Scientist: The target is a DUF2969 domain-containing protein from Enterococcaceae, possibly a single domain of it, and the binder is an antibody Fv.

Target sequence: MKKNKPVEVEIKEVNGHDELLIGKKVIGKVAKTADEKFQVETTDGILGVFKSQDDAYEEVLKHWNLNN

Starting design: VH: QVQLQQPGAELVMPGASVKLSCKASGYNITDYSIHWVKQRPGEGLEWIGEIYPLNGNTNDNQKFKGKATLTVDKSSSTAYMQLSSLTSEDSAVYYCARETLIPGTGFYIEYWGQGTSVTVSS VL: DIQMTQSPSSLSASLGGKVTITCKASQDVDGYLAWYQHKPGKGPRLLIHYADTLQPGIPSRFSGSGSGRDYSFSISNLEPVDIATYYCLQVYGPETFGAGTKLELK

The two are predicted to dock like this:
């Protein structure tokens, strides 16, 4: 059973959106939409649109945790 | 297999408008953005903009503001670019292309259509 | 806007030889750079992403390198199928292509 470690997440602004990185690897992006919401994209494509930036970030991380 | 199908050619009159189509297959069009790229004869590639088909949001090259309008019809899995007020400067090949998240490295334009050649007769 | 200065605009090389193409960005693009092959009558083909990573199915005789503002693309052991125009594309900001390099064989 793996120990539960803190994961260092880097957020980097690229081309007008936020890329999220773990271990220098891009795991997804959060893009602000015209209606002030936040679109989430991962390796499974666009997963949805969220009302807050923090919820969008959490969705990228949740997707990564479920697949890693 | 991801494919983007474009008509081969359009012949149009100056001052008119044309609506170029890009039909996506092999994936759900709402999953990835579609980019549009211009190439004039003998010249290089020029980015026009991108559209997110899920919600219709666009990122546009300011150079093409008022010239190019990007839309999508999700029910037919088709992206469109309308070019307005056509002049000889608009005679070019226009490509649609799909963005992909390449794991670990980021978002890159990966799949391209074969292009539509637009000729604006003078 | 980030401008990409691609050199040379054209070049001629022998079968089996090696060529190198460069792109210089007007500002740091942090490796967010791709290389494309474009042949007449076809859509461009993505060869390399993130400066140095080959796409699946691309022969290892294609390579990319660089960081910051300065990027290079090389083809070794040139073959007739490599006749094409090659473009860099930065995706760190709003997409901009280099002007292209037309490769011809002697």
């Amino acid at each position: 059973m793996k120990k539960n470690k803190p994961v260092e997440v880097e957020i980097k602004e690229v081309n007008g959106h936020d890329e999220l990185l773990i271990g220098k690897k891009v795991i997804g992006k959060v893009a602000k939409t015209a209606d002030e919401k936040f679109q989430v994209e991962t390796t499974d494509g666009i997963l949805g649109v969220f009302k807050s930036q923090d919820d969008a970030y959490e969705e990228v991380l949740k997707h990564w945790n479920l697949n890693n | 297999q991801v494919q983007l199908q474009q008509p081969g050619a359009e012949l149009v009159m100056p001052g008119a408008s044309v609506k170029l189509s890009c039909k996506a297959s092999g994936y759900n069009i709402t999953d990835y953005s579609i980019h549009w790229v211009k190439q004039r004869p003998g010249e290089g590639l020029e980015w026009i903009g991108e559209i997110y088909p899920l919600n219709g949001n666009t990122n546009d090259n300011q150079k093409f503001k008022g010239k190019a309008t990007l839309t999508v019809d999700k029910s037919s899995s088709t992206a469109y670019m309308q070019l307005s007020s056509l002049t000889s400067e608009d005679s070019a090949v226009y490509y649609c292309a799909r963005e992909t998240l390449i794991p670990g490295t980021g978002f890159y334009i990966e799949y391209w259509g074969q292009g539509t050649s637009v000729t604006v007769s003078s | 806007d980030i401008q990409m200065t691609q050199s040379p605009s054209s070049l001629s090389a022998s079968l089996g030889g090696k060529v190198t193409i460069t792109c210089k960005a007007s500002q740091d693009v942090d490796g967010y750079l791709a290389w494309y092959q474009h042949k007449p009558g076809k859509g461009p083909r993505l060869l390399i992403h993130y400066a140095d990573t080959l796409q699946p199915g691309i022969p290892s005789r294609f390579s990319g390198s660089g960081s910051g503002r300065d990027y290079s693309f090389s083809i070794s052991n040139l073959e007739p199928v490599d006749i094409a125009t090659y473009y860099c594309l930065q995706v760190y900001g709003p997409e901009t292509f280099g002007a292209g390099t037309k490769l011809e064989l002697k």

How does this antibody sit on the target?

Colleague: Every structure and binding outcome here is an in silico prediction, not a measurement. Numbering runs sequentially along each chain, and I mark antibody residues VH or VL.

The Fv lies across the target's strands and adjoining loops. In CDR-H3, VH E99 forms a salt bridge with target K29, VH F107 rests on G28, K29 and E41, and VH G104 makes a backbone hydrogen bond with V26. CDR-H1 meets target G45 and I46, while CDR-H2 reaches T33 and Q39. The light chain covers target K12, V14, N15 and E19.

Scientist: What does the replacement VH N55T do in CDR-H2?

Colleague: It is predicted to improve binding, so this candidate becomes the incumbent, the design that later replacements build on. The asparagine hydrogen-bonds to target Q39, whereas threonine only grazes T33, Q39 and V49. Nearby, VH N57 gains a hydrogen bond to the backbone of target A34. A compact side chain may help the loop settle, though its own contacts don't explain the gain.

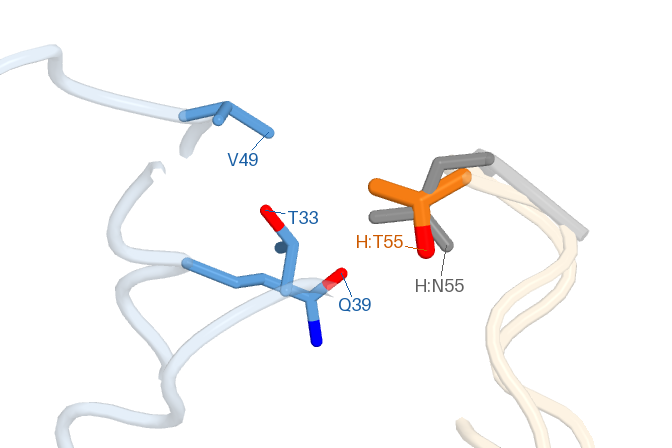
VH N55T beside target T33, Q39 and V49, with the old side chain gray, the new one orange and target residues blue. Here and below, any dashes link polar atoms that lie close in one sampled model; the text follows the consensus of the predictions, so the two can differ.

Scientist: And VL G93K, in CDR-L3?

Colleague: Predicted affinity is higher, and the lysine is carried forward. Both residues hydrogen-bond to target N15 through their backbone, and the new charge finds no salt-bridge partner. Elsewhere, VL Y32 gains contact with target K12, while VH N57 loses its bond to target A34. The benefit may be indirect, through how the light chain sits.

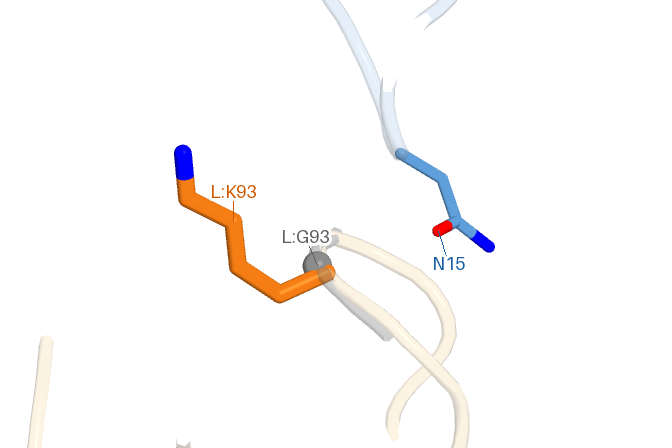
VL G93K with target N15.

Scientist: What happens with VH L101F in CDR-H3?

Colleague: Predicted binding is stronger, making this the new incumbent. Leucine lies against target V26, T42 and T43. Phenylalanine keeps those contacts and extends to I27 and G28. Its broad, flat ring probably covers the strand more fully, especially where the target's glycine leaves room.

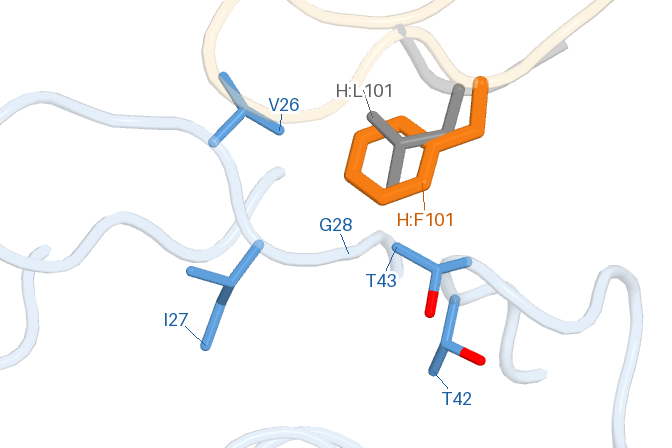
VH L101F with target V26, I27, G28, T42 and T43.

Scientist: How does VL Y92L fare in CDR-L3?

Colleague: It is predicted to impair binding severely, so tyrosine stays. Leucine preserves both the packing against target V14 and the backbone hydrogen bond with N15. However, neighbouring VL K93 loses its own bond to target N15, while VH Y52 gains contact with target E41. The ring may help position the loop, although these small shifts hardly account for so large a loss.

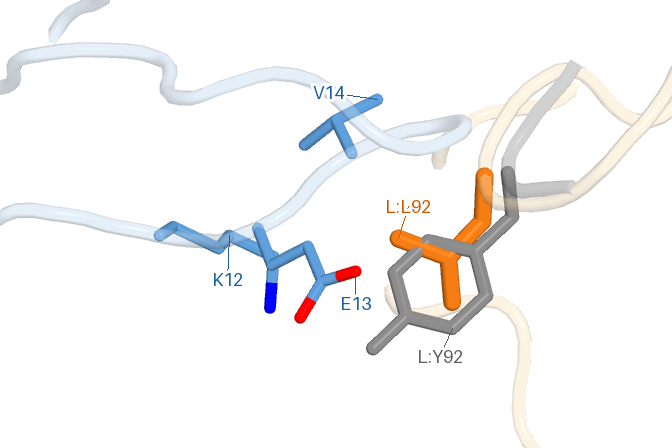
VL Y92L with target K12, E13 and V14.

Scientist: What about VL Y92P?

Colleague: Predicted affinity is far lower, and the incumbent stands. The candidate cannot be placed reliably on the target, so the fate of tyrosine's contacts with target V14 and N15 is unknown. Proline restricts the backbone and lacks an amide hydrogen, which could disturb a loop that binds through its main chain.

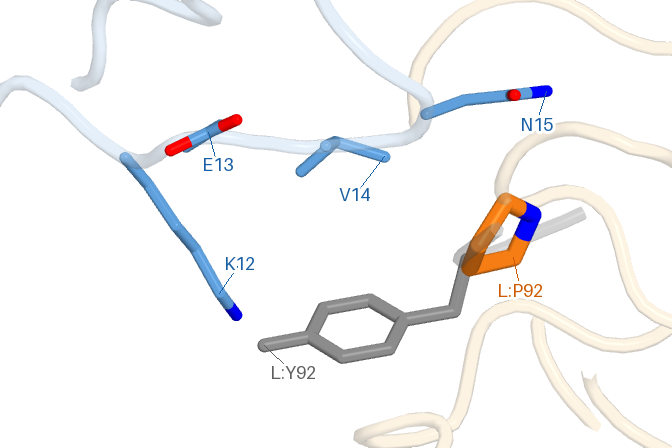
VL Y92P laid onto the earlier design's pose, with target K12, E13, V14 and N15.

Scientist: Back in CDR-H2, what does VH T55Y give?

Colleague: Weaker predicted binding, so threonine is retained. In the incumbent's model, the threonine now hydrogen-bonds to target Q39. Tyrosine merely brushes that residue, and VH N57 loses its contact with target T33. The ring seems too bulky to let this loop lie close.

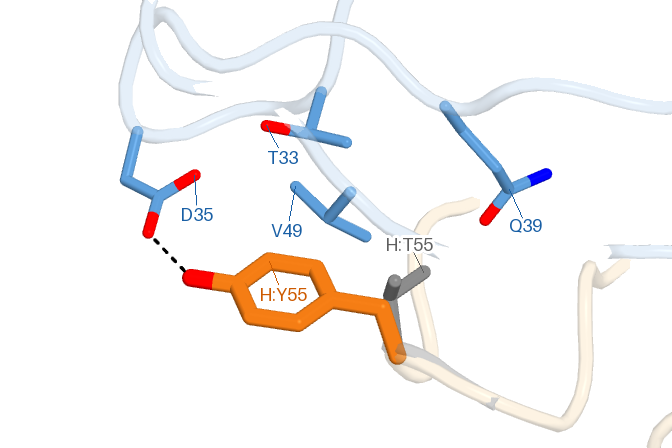
VH T55Y with target T33, D35, Q39 and V49.

Scientist: And next door, VH L54W?

Colleague: That is predicted to be very damaging and is dropped. Both side chains rest against target I46 and G48, but with tryptophan, VH Y52 loses a hydrogen bond to target K29 and VH F101 loses contact with target G28. Accommodating the large indole may shift the heavy chain enough to spoil contacts elsewhere.

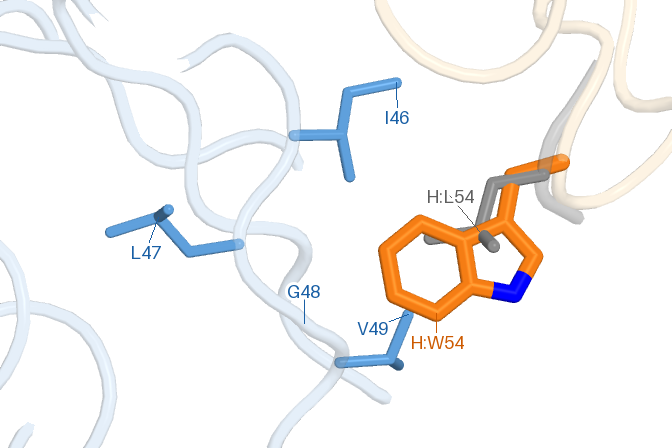
VH L54W with target I46, L47, G48 and V49.

Scientist: How does VH F107M, in CDR-H3, compare with the incumbent?

Colleague: Its predicted affinity is lower, so it is set aside. Phenylalanine spans target G28, K29 and E41. Methionine keeps K29 and reaches E19, but gives up G28 and E41. A flexible chain, though hydrophobic, probably covers this patch less well than a rigid ring.

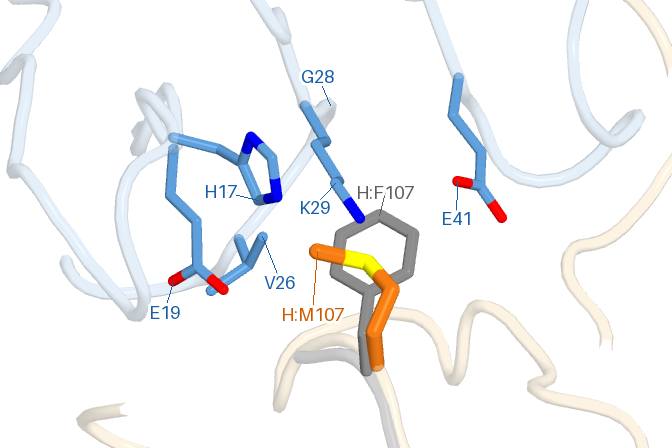
VH F107M with target H17, E19, V26, G28, K29 and E41.

Scientist: And VH F107R?

Colleague: Predicted binding is much weaker, and phenylalanine remains. No dependable bound arrangement emerges, so I can't describe new contacts. Despite the target glutamates nearby, arginine may suffer from replacing the ring's packing with a positive charge beside target K29.

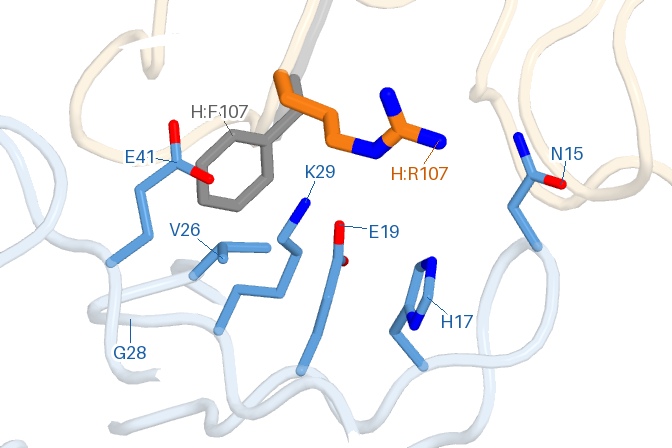
VH F107R with target N15, H17, E19, V26, G28, K29 and E41.

Scientist: What comes of VH Y52H in CDR-H2?

Colleague: It is predicted to impair binding and is not kept. Tyrosine hydrogen-bonds to target K29 and leans on Q39. Histidine touches Q39 and I46 but lacks that bond. VH T55 gains packing against target Q39, while VH F101 slips off target G28. The shorter side chain probably cannot match the reach of tyrosine's hydroxyl.

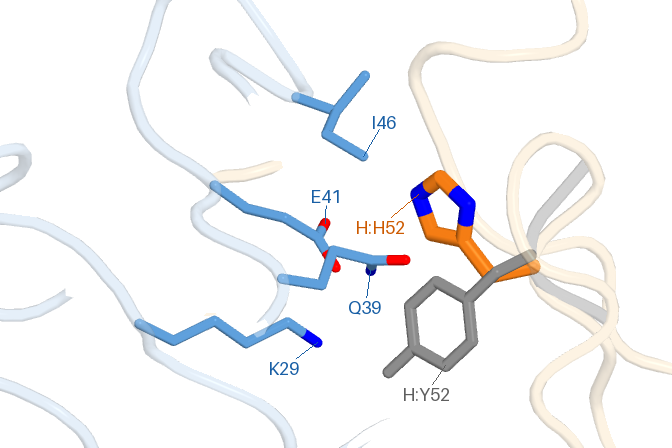
VH Y52H with target K29, Q39, E41 and I46.

Scientist: And VH N57S, in the same loop?

Colleague: It is predicted to be tolerated, with no clear gain, so the incumbent keeps asparagine. Packing against target T33 gives way to a hydrogen bond from serine to the backbone of target A34. The exchange appears roughly even.

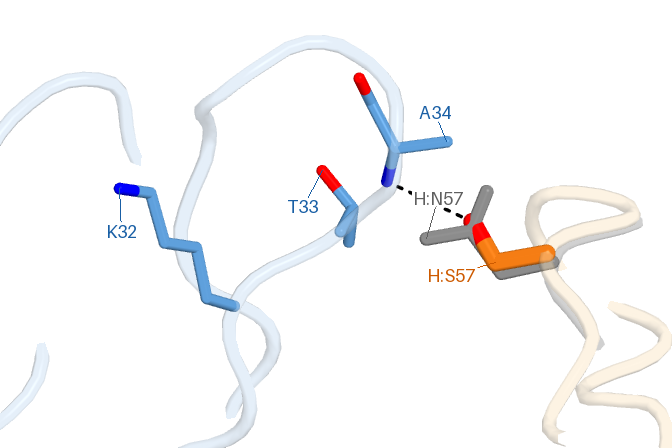
VH N57S with target K32, T33 and A34.

Scientist: What does VH T105M do in CDR-H3?

Colleague: Predicted affinity is essentially unchanged, and threonine stays. Either residue only skims target V26, so the longer hydrophobic chain apparently finds little extra surface to bury.

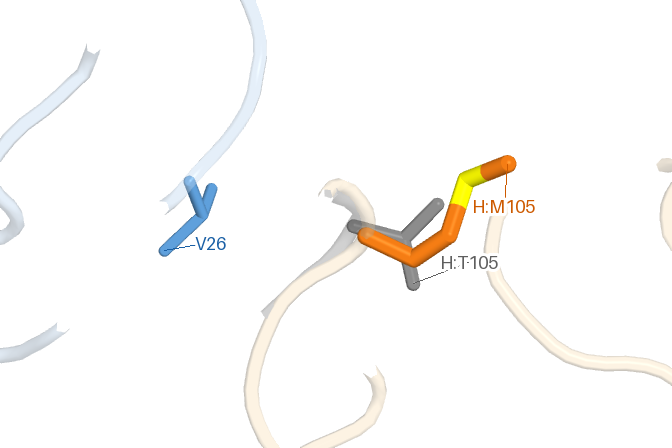
VH T105M with target V26.

Scientist: How about VH Y32T, in CDR-H1?

Colleague: This replacement is predicted to be advantageous and joins the incumbent. Tyrosine lies against target G45, whereas threonine hydrogen-bonds to target E41. That glutamate sits close to the like-charged VH E99, so a neutral hydrogen-bond donor may be particularly useful to it.

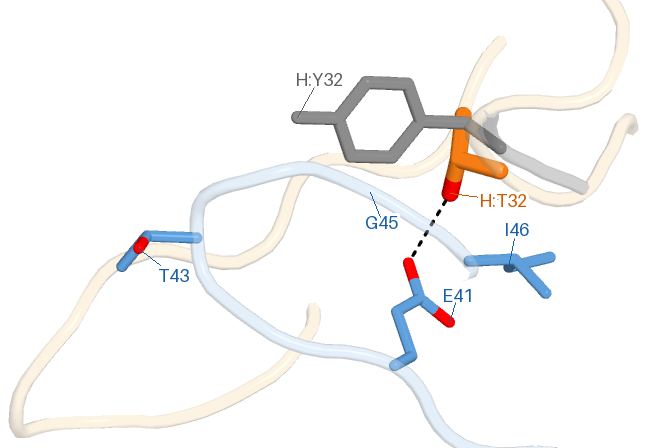
VH Y32T with target E41, T43, G45 and I46.

Scientist: What does VL Y92L do on this background?

Colleague: Predicted binding is weaker, though the drop is smaller than before, and tyrosine is kept. Leucine again retains the contacts with target V14 and N15, and VL K93 again loses its bond to N15. This time VH N59 gains a hydrogen bond to target N15 and VH F107 reaches target E19, which may soften the loss.

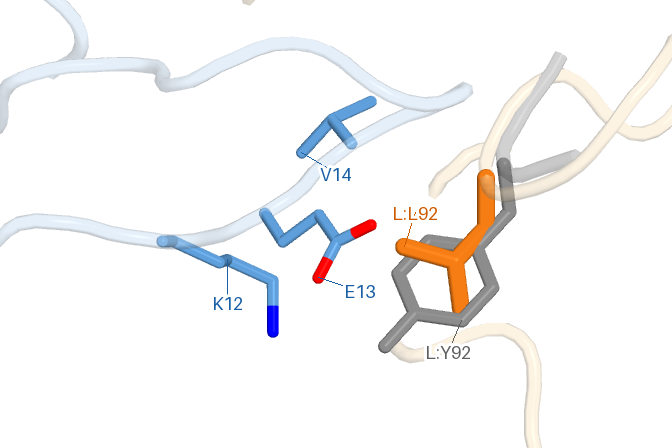
VL Y92L with target K12, E13 and V14.

Scientist: And VH T32I, in CDR-H1?

Colleague: Predicted affinity is far lower, so threonine holds its place. Isoleucine makes only glancing contact with target E41, with no hydrogen bond, and VH Y52 loses its packing against target I46. Threonine and isoleucine are both branched near the backbone, which points to the hydroxyl as the useful feature. Tyrosine has one too, but presumably holds it too far out.

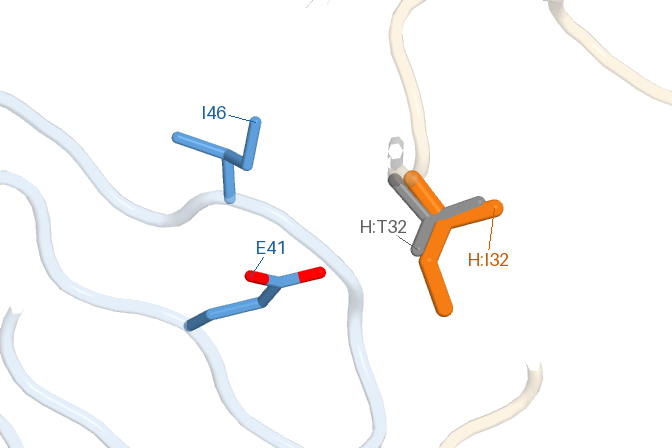
VH T32I with target E41 and I46.

Scientist: Which design comes out best overall?

Colleague: The one carrying VH Y32T/N55T/L101F and VL G93K. Its predicted binding is much stronger than the starting design's, and its interface is modelled with confidence.

Final design: VH: QVQLQQPGAELVMPGASVKLSCKASGYNITDTSIHWVKQRPGEGLEWIGEIYPLTGNTNDNQKFKGKATLTVDKSSSTAYMQLSSLTSEDSAVYYCARETFIPGTGFYIEYWGQGTSVTVSS VL: DIQMTQSPSSLSASLGGKVTITCKASQDVDGYLAWYQHKPGKGPRLLIHYADTLQPGIPSRFSGSGSGRDYSFSISNLEPVDIATYYCLQVYKPETFGAGTKLELK

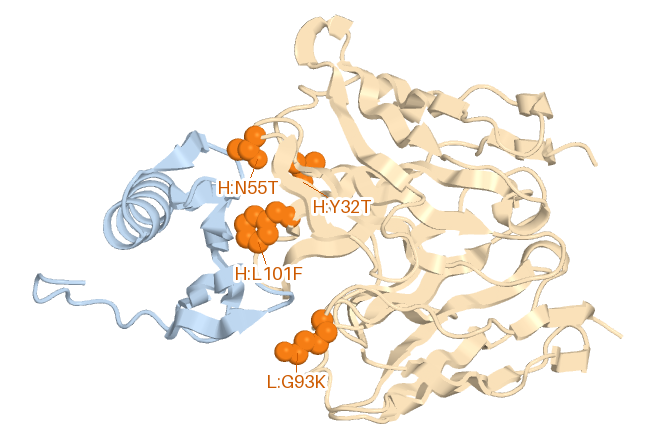
The whole final complex, with the target pale blue, the binder pale orange and side chains that differ from the start as orange spheres.

Scientist: So what does this target want from a binder?

Colleague: The predictions favor aromatic rings at VH 101 and VH 107, covering target V26 to K29 and E41 to T43. They also favor hydroxyls with suitable reach: threonine at VH 32 for target E41, and tyrosine at VH 52 for target K29. Near target V14 and N15, they prefer tyrosine at VL 92 and lysine over glycine at VL 93. Compact threonine suits VH 55, while VH 57 and VH 105 each tolerate the replacement tried.

The modelled interface also rests on backbone bonds from VH D31 and VH G104, salt bridges from VH E99 and VL D30, and hydrogen bonds from VL Y32 and VL E95, though no candidate tests those positions.

The predictions argue against bulky rings at VH 54 and VH 55, isoleucine at VH 32, histidine at VH 52, and giving up the ring at VH 107 or VL 92. A replacement can keep its own contacts and still lower predicted affinity, so check what happens across the rest of the interface.